# Side-chain substitutions in a nanobody against a Deinococcus STAS-like protein

The starting design is a nanobody of 113 residues, and it has no settled place on its target: the model cannot say with confidence how the two meet. The target is a STAS-like domain-containing protein from Deinococcus, possibly a single domain of it. All structures and binding effects described here are computed and should not be taken as experimental findings.

Target sequence: MMMSKVYSKMDFFTLKIAEFLGTEICISQSDGEKVFKEIYSRFQRNERVNLSFANVKFLISAFLNPSLGMLYKYYTPEYLNENLKLSEIAPSQMAMVKEVLRNAKEYYNDQQKAMRDLEDAEESI

Starting nanobody: DVQLQASGGGSVQAGGSLRLSCVASQNIFSIEVMGWYRQVPGSQRERVALIQEADVYYAGSVEGRFTISRDNAKNSIYLQMNNLKPEDSAVYYCRAYNDGSYWGQGTQVTVSS

This is the structural model for those sequences.
């Protein structure tokens, strides 16, 4: 069966943050949550996402944590590396984006480790 | 926790100028964005200006007349308001964005025709 799966893996859907939100000012948690929900919804439909920062003039961690950082709660770094692309990040914004992603990855990995340690302790009884 | 103290409001004739100041209780190096909002009674606060390092934003209604600036050594931001119009009359609030957001108390600007 030449599969619909082949079509679903051809390209990334480009989500332009500024167009999607109707603003170039990305400083609110609630707007960050809207971006997360859109990315999450597309991943649930087996779509790949290119998140474009084109025309984003203001960007802070309070926006990025609930938009991108939260993805590490639901998806492995391996999944995100394959299915999420970030593009058109201004050079002045790159360090903040990288730091937020690194911190989120570490934070959720530590939570997963704590859950395994608790489960291992219960099994040793 | 950031406390913000806004000052510099007052009454002025149309075409006049005022300069607002906002002093932060903490070192503002860690504050990513600061700005000014204004509110007319019965309306929501509207964004007037933002500053992030050297990058600035202005509402269309004030662009070319207002200038936001930041002085990290004084833990302060400023709003220079020139060519004031009666529709600029409002309570002006400064705001700081970090892990959350913090508001200053308002300072009244009244522009008479």
């Amino acid at each position: 069966m030449m599969m619909s799966k082949v079509y679903s893996k051809m390209d990334f859907f480009t989500l332009k943050i500024a167009e999607f939100l109707g603003t170039e000012i990305c400083i609110s948690q609630s707007d960050g949550e809207k971006v997360f929900k859109e990315i999450y919804s597309r991943f649930q439909r087996n779509e790949r996402v290119n998140l474009s920062f084109a025309n984003v003039k203001f960007l802070i961690s309070a926006f990025l944590n609930p938009s991108l950082g939260m993805l590490y709660k639901y998806y492995t770094p391996e999944y995100l590396n394959e299915n999420l692309k970030l593009s058109e990040i201004a050079p002045s914004q790159m360090a903040m984006v990288k730091e937020v992603l690194r911190n989120a990855k570490e934070y959720y990995n530590d939570q997963q480790k704590a859950m395994r340690d608790l489960e291992d302790a219960e099994e040793s009884i | 926790d950031v406390q913000l103290q806004a000052s510099g409001g007052g009454s002025v004739q149309a075409g006049g100028s005022l300069r607002l100041s906002c002093v932060a209780s903490q070192n503002i190096f860690s504050i990513e964005v600061m700005g000014w909002y204004r509110q007319v009674p019965g309306s929501q606060r509207e964004r007037v200006a933002l500053i992030q390092e050297a990058d600035v934003y202005y509402a269309g209604s004030v662009e070319g007349r207002f200038t936001i600036s930041r002085d990290n050594a004084k833990n302060s931001i400023y709003l220079q308001m020139n060519n004031l119009k009666p529709e600029d009359s409002a309570v002006y609030y400064c705001r700081a964005y970090n892990d959350g957001s913090y508001w200053g108390q308002g300072t009244q600007v009244t522009v008479s025709s």

Residues are numbered sequentially along each chain, without an antibody numbering scheme. Every substitution is in the binder, and each candidate is built on and compared with the current lead, the best design up to that point.

## Arginine at 50 and valine at 97

Following substitution of arginine for Leu50 in CDR2 and valine for Tyr97 in CDR3, the complex shows impaired predicted binding. One change adds charge and the other removes an aromatic ring, but neither design has a reliable pose from which to judge them.

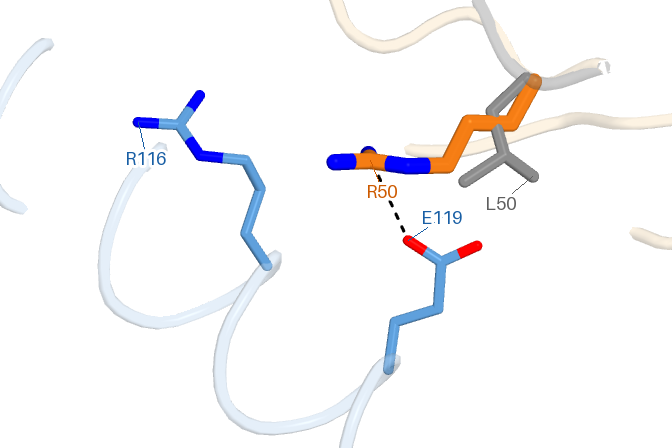
Arginine in place of Leu50 near target Arg116 and Glu119, with the old binder laid onto the new pose; in close-ups the old side chain is gray, the new one orange and the target's residues blue. Here and below, any dashes link polar atoms that lie close in one sampled model; the text goes by what most predictions agree on, which may be fewer bonds.

## Tryptophan at 97

With tryptophan in place of Tyr97, the binder ends up binding worse in the model. The larger ring system leaves the pose unresolved, so contacts offer no explanation.

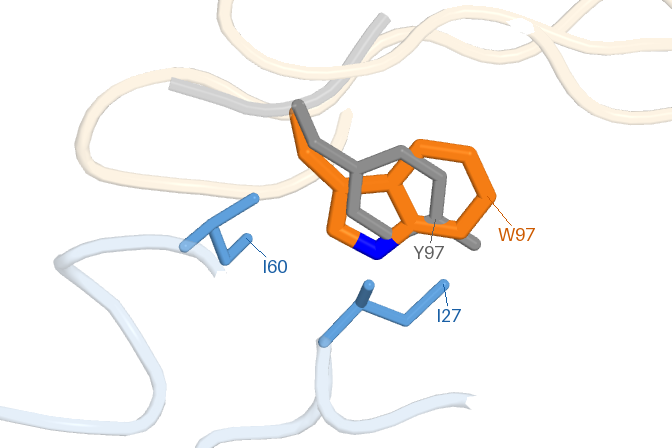
Tryptophan in place of Tyr97, with target Ile27 and Ile60.

## Valine at 99

Valine in place of Asp99 is predicted to reduce affinity for the target. CDR3 trades a carboxylate for a branched hydrocarbon, and the binder's placement remains uncertain.

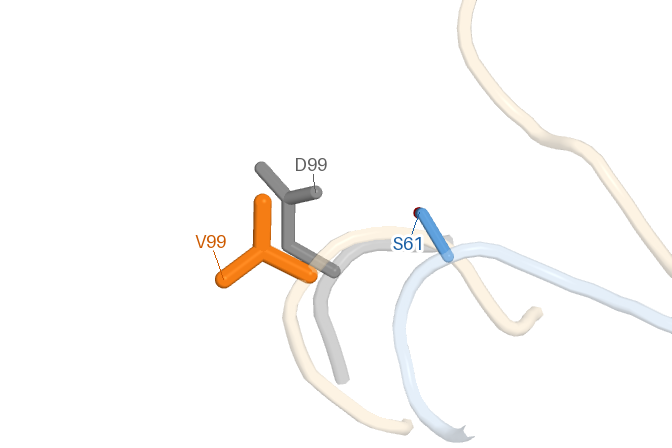
Valine in place of Asp99, with target Ser61.

## Alanine at 56 and phenylalanine at 99

Per the model, binding moves downward with alanine in place of Val56 and phenylalanine in place of Asp99. Trimming CDR2 while adding a ring to CDR3 yields no dependable pose, and the effects cannot be separated. The starting design remains the current lead.

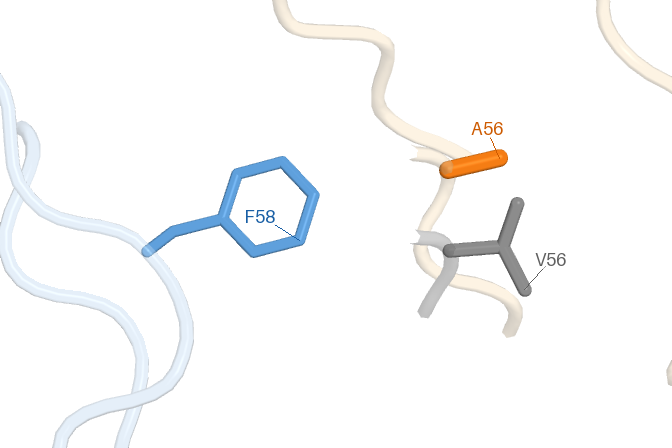
Alanine in place of Val56, with target Phe58.

## Alanine at 33

What alanine in place of Val33 does to predicted binding is improve it greatly. The binder now takes up a defined position, although Ala33, in CDR1, only grazes target Ile60. The gain therefore seems indirect. Valine branches right beside the backbone, and removing that branch may let neighbouring residues settle against the target.

In this pose, binder Glu32 meets target Ile60, Ser61 and Met96. CDR2 gathers around target Phe58 and Ile25, and CDR3 lies along target Ile27, Ile60 and Ala62. This candidate becomes the current lead.

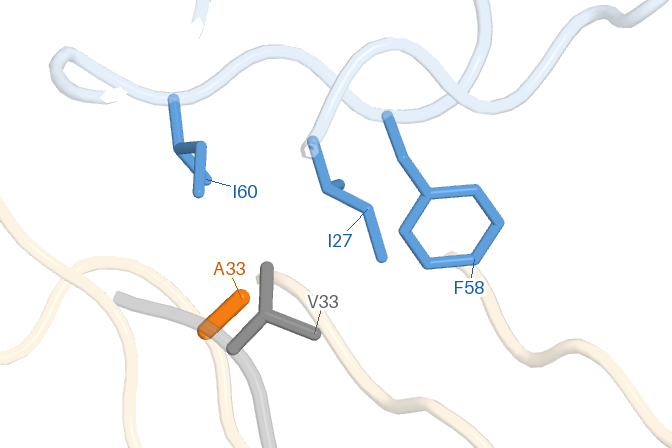
Alanine in place of Val33, with target Ile27, Phe58 and Ile60.

## Tyrosine at 32

Following substitution of tyrosine for Glu32, the complex shows severely impaired predicted binding. The glutamate rests against target Ile60, Ser61 and Met96 and hydrogen-bonds to both the backbone and side chain of Ser61. With tyrosine the pose becomes uncertain, probably because a rigid phenol cannot reproduce the carboxylate's bonding geometry.

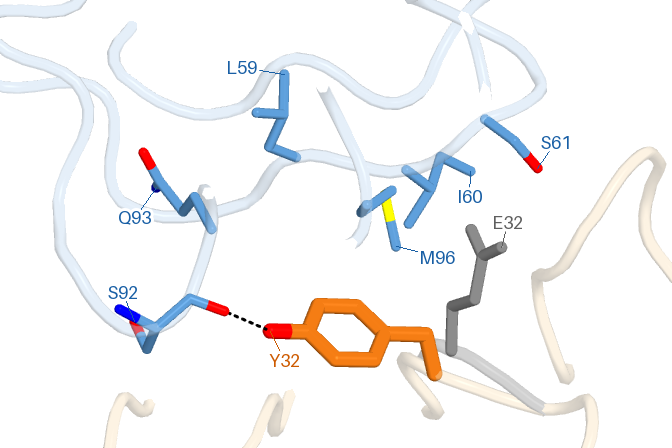
Tyrosine in place of Glu32, with target residues including Ile60, Ser61 and Met96.

## Leucine at 56 and tryptophan at 98

As for leucine in place of Val56 with tryptophan in place of Asn98, the binder ends up binding far worse in the model. Position 56 just brushes target Phe58 either way. At position 98, a backbone-to-backbone hydrogen bond with target Ala62 gives way to a backbone hydrogen bond with Ser61. The bulky indole may shift CDR3, but neither substitution is tested alone.

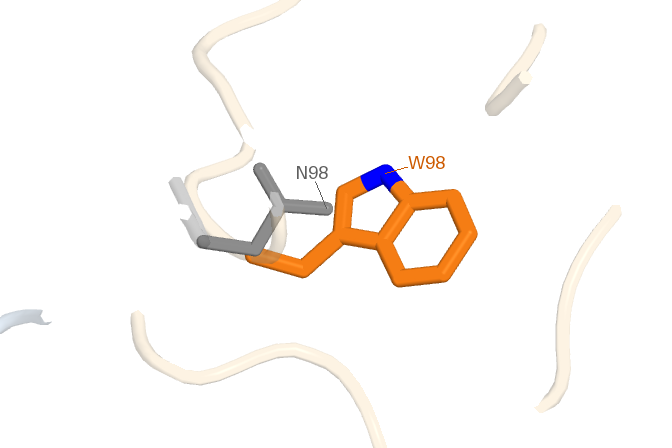
Tryptophan in place of Asn98, with no target residue close enough to be drawn.

## Threonine at 32

Threonine in place of Glu32, compared with the current lead, is predicted to reduce affinity sharply. The defined pose disappears. Threonine can form hydrogen bonds, but it is short and uncharged. Taken with the tyrosine result, this suggests that target Ser61 calls for glutamate's particular reach and acceptor atoms, and that a hydroxyl is not enough.

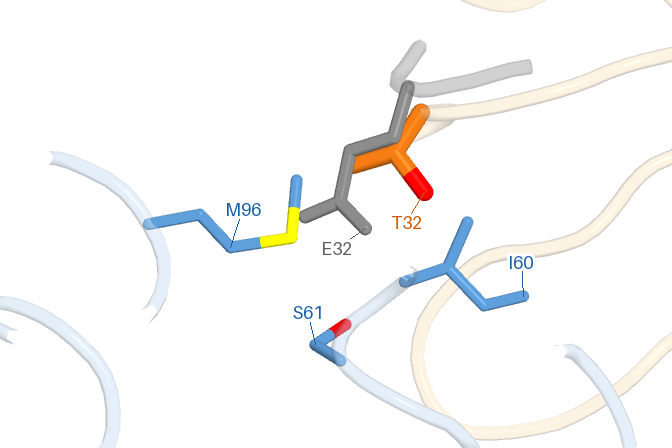
Threonine in place of Glu32, with target Ile60, Ser61 and Met96.

## Tyrosine at 52 and lysine at 100

Per the model, binding moves steeply downward with tyrosine in place of Gln52 and lysine in place of Gly100. In the current lead, the glutamine lies against target Phe58 and hydrogen-bonds to the backbone of Leu59, while the glycine only skims target Ala62. The candidate has no reliable pose. Loss of the amide is a plausible cause, though the lysine may contribute.

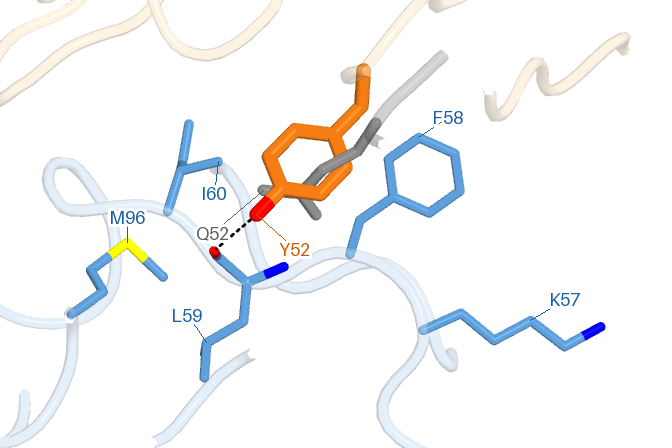
Tyrosine in place of Gln52, with target residues including Phe58 and Leu59.

## Serine at 99

What serine in place of Asp99 does to predicted binding is essentially nothing. Both small polar residues make only glancing contact with target Ser61, Ala62 and Asn65, so the negative charge appears dispensable. The current lead keeps its aspartate.

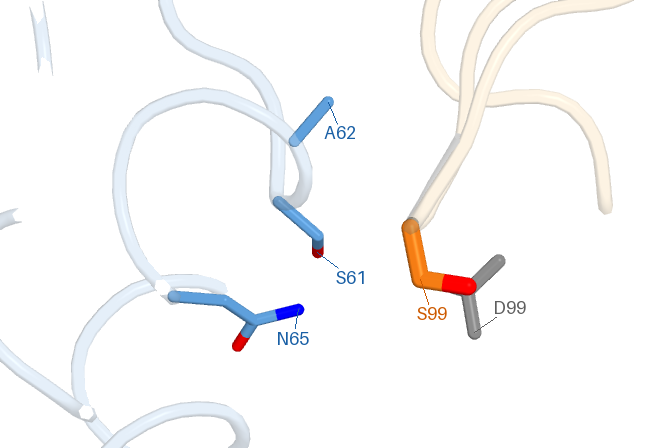
Serine in place of Asp99, with target Ser61, Ala62 and Asn65.

## Phenylalanine at 52 and glutamate at 57

Following substitution of phenylalanine for Gln52 and glutamate for Tyr57, the complex shows greatly impaired predicted binding. The pose is no longer well defined. Phenylalanine's ring cannot hydrogen-bond to the backbone of target Leu59, and glutamate puts a charge where the tyrosine covers the nonpolar target residues Ile25 and Phe58. Either mismatch could be responsible.

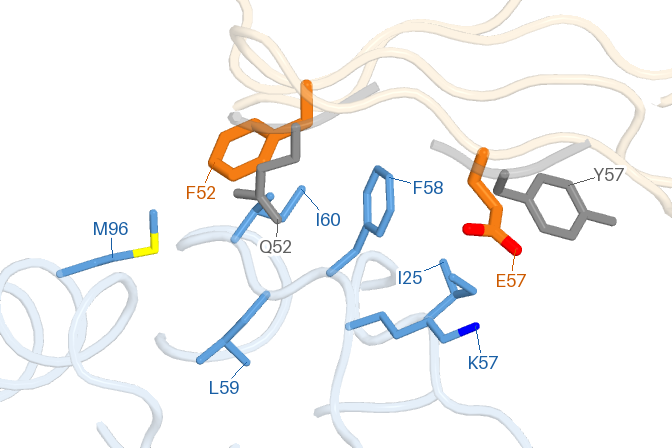
Phenylalanine in place of Gln52 and glutamate in place of Tyr57, with target residues including Ile25, Phe58 and Leu59.

## Isoleucine at 52

With isoleucine in place of Gln52, the binder ends up binding much worse in the model. This change alone is enough to unsettle the pose. Isoleucine could offer target Phe58 a nonpolar surface, but like both aromatic replacements it lacks the amide, so the hydrogen bond to the backbone of target Leu59 probably matters.

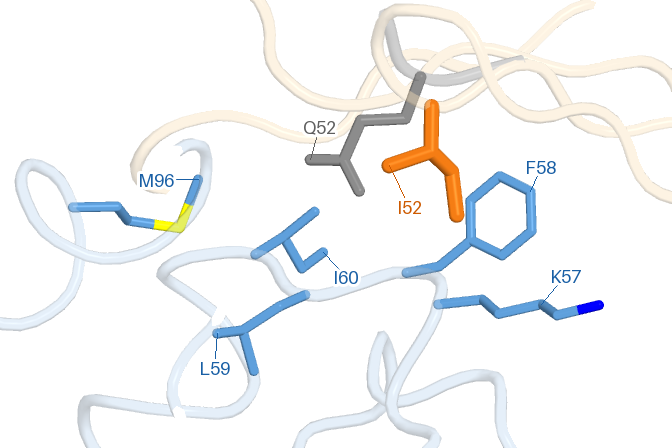
Isoleucine in place of Gln52, laid onto the earlier design's pose, with target residues including Phe58 and Leu59.

## Glycine at 97 and leucine at 100

Glycine in place of Tyr97 with leucine in place of Gly100 is predicted to reduce affinity heavily. The tyrosine sits against target Ile27 and Ile60, whereas glycine keeps no consistent contact, and Leu100 takes over those same isoleucines. Meanwhile, binder Asp55 loses target Phe58, and binder Asn98 loses its backbone bond with target Ala62. Covering the same patch from another position appears to disturb the wider interface.

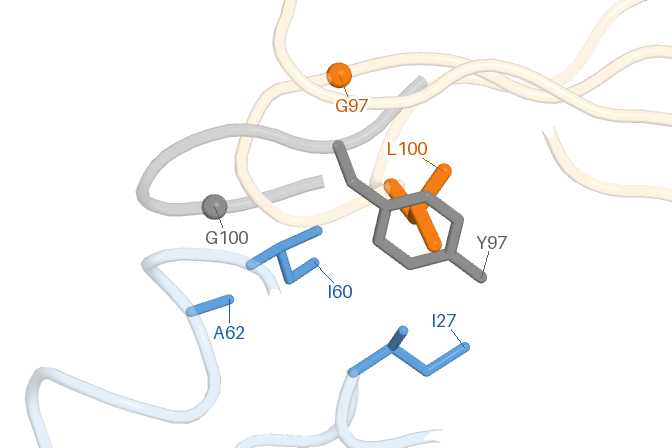
Glycine in place of Tyr97 and leucine in place of Gly100, with target Ile27, Ile60 and Ala62.

## Valine at 97

Per the model, binding moves far downward with valine in place of Tyr97, now made alone in the Ala33 design. No trustworthy pose remains. Valine is nonpolar like target Ile27 and Ile60, but it may be too short, or branch too near the backbone, to meet them well.

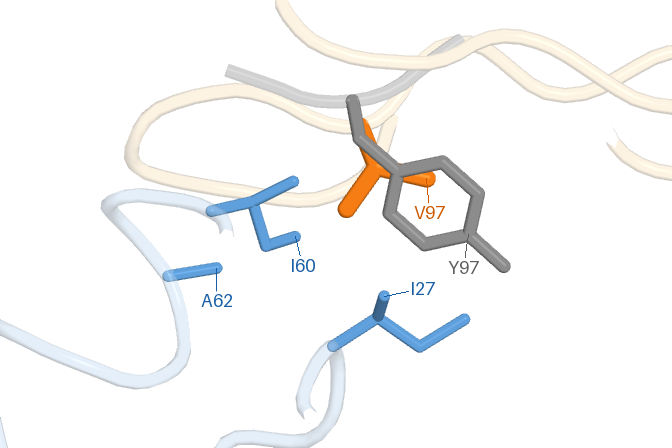
Valine in place of Tyr97, with target Ile27, Ile60 and Ala62.

## Leucine at 33 and serine at 51

What leucine in place of Ala33 with serine in place of Ile51 does to predicted binding is very little. Leu33 makes fuller contact with target Ile60 and reaches Phe58. Position 51 gives up its faint touch on Phe58, and binder Asn98 loses its bond to target Ala62, so gains and losses may cancel.

Position 33 evidently can hold a larger residue, at least alongside Ser51, which points to valine's shape as the earlier obstacle. Neither substitution is carried forward.

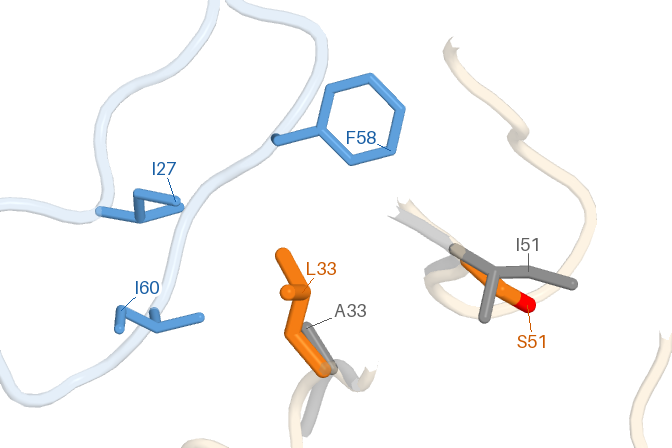
Leucine in place of Ala33 and serine in place of Ile51, with target Ile27, Phe58 and Ile60.

## Valine at 50 and at 99

Following substitution of valine for both Leu50 and Asp99, the complex shows strongly impaired predicted binding. Its pose becomes uncertain. Leu50 nestles against target Ile25 and Phe58, which a shorter chain may not reach, while Val99 brings hydrocarbon to a position bordering target Ser61 and Asn65. Valine at 99 also set back the starting design, so position 50 cannot be singled out.

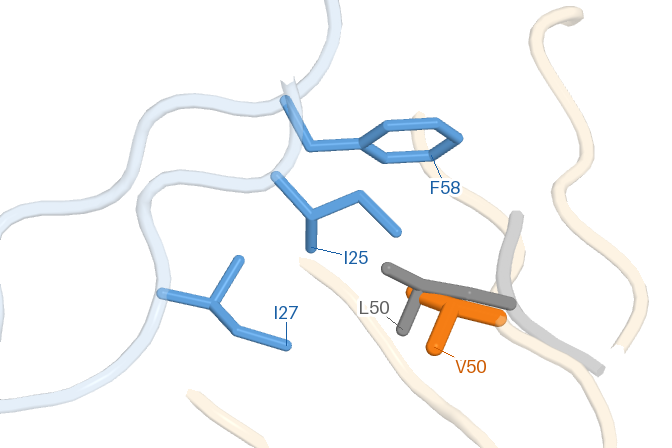
Valine in place of Leu50, with target Ile25, Ile27 and Phe58.

## Histidine at 55 and arginine at 56

As for histidine in place of Asp55 with arginine in place of Val56, the binder ends up binding better in the model. His55 keeps the aspartate's contact with target Phe58 and adds target Lys57, perhaps because its ring offers a broader surface. Arg56, like valine, only brushes Phe58, and framework Arg47 loses contact with target Ile25. The new contacts point toward histidine, but the credit belongs to the pair, and both enter the current lead.

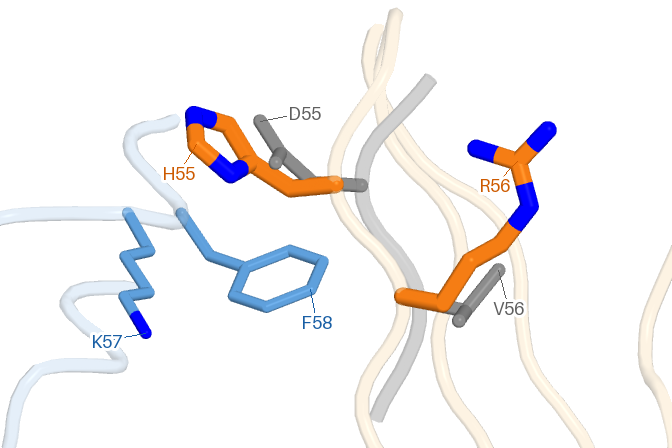
Histidine in place of Asp55 and arginine in place of Val56, with target Lys57 and Phe58.

## Leucine at 97 and arginine at 100

Leucine in place of Tyr97 with arginine in place of Gly100, compared with the current lead, is predicted to enhance affinity. Leu97 holds on to target Ile60 but gives up Ile27. Arg100 merely skims target Ala62, as glycine does, and binder Arg47 regains target Ile25. Leucine may supply reach that valine and glycine lack, but the contacts do not clearly explain the gain or assign it to either substitution. Both are kept.

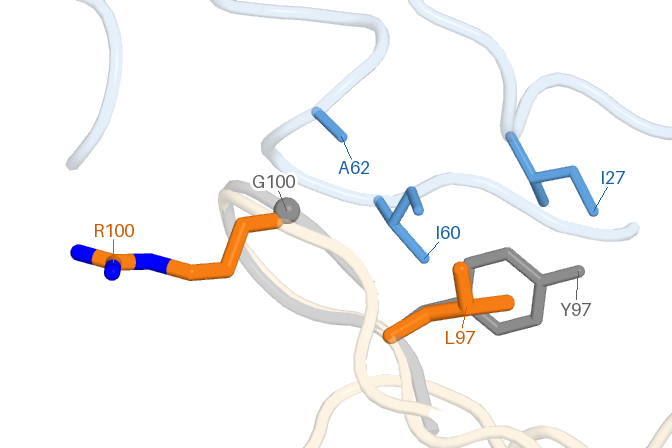
Leucine in place of Tyr97 and arginine in place of Gly100, with target Ile27, Ile60 and Ala62.

## What the target wants from a binder

The best design overall carries Ala33, His55, Arg56, Leu97 and Arg100. Its interface is modelled with confidence, and its predicted binding is far better than that of the starting design.

Final nanobody: DVQLQASGGGSVQAGGSLRLSCVASQNIFSIEAMGWYRQVPGSQRERVALIQEAHRYYAGSVEGRFTISRDNAKNSIYLQMNNLKPEDSAVYYCRALNDRSYWGQGTQVTVSS

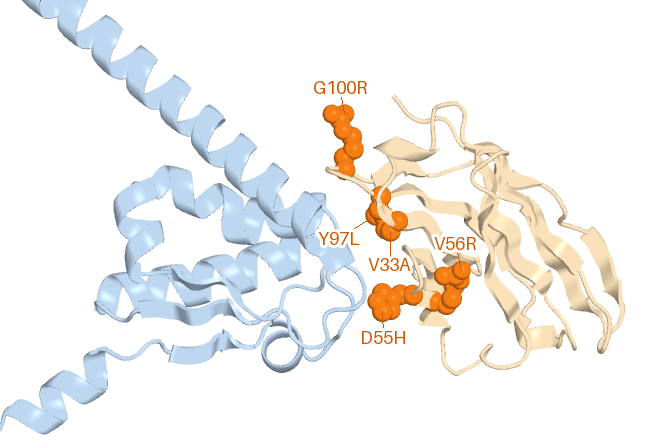
The whole final complex, with the target in pale blue, the binder in pale orange and the side chains that differ from the start as orange spheres.

The predictions favor a binder that covers the nonpolar loop residues Ile25, Phe58 and Ile60 of the target while hydrogen-bonding to the backbone nearby. The best-supported requirements are glutamate at binder position 32, for target Ser61, and glutamine at 52, for target Leu59. Binder Asn98 adds a backbone bond to target Ala62, although one candidate loses it without net cost.

For packing, the predictions favor Leu50 and Tyr57 over target Ile25 and Phe58, with framework Arg47 alongside, and His55 against target Lys57 and Phe58. These preferences rest on paired substitutions, as do the arginines at 56 and 100, which scarcely contact the target. Position 97 suits a nonpolar side chain that reaches target Ile60, either tyrosine or, together with Arg100, leucine. Position 33 does well with alanine, and position 99 with a small polar residue.

The changes to avoid, on these predictions, are valine at 33 or 97, hydrophobic residues at 99, and any replacement that gives up the hydrogen-bonding groups of Glu32 or Gln52.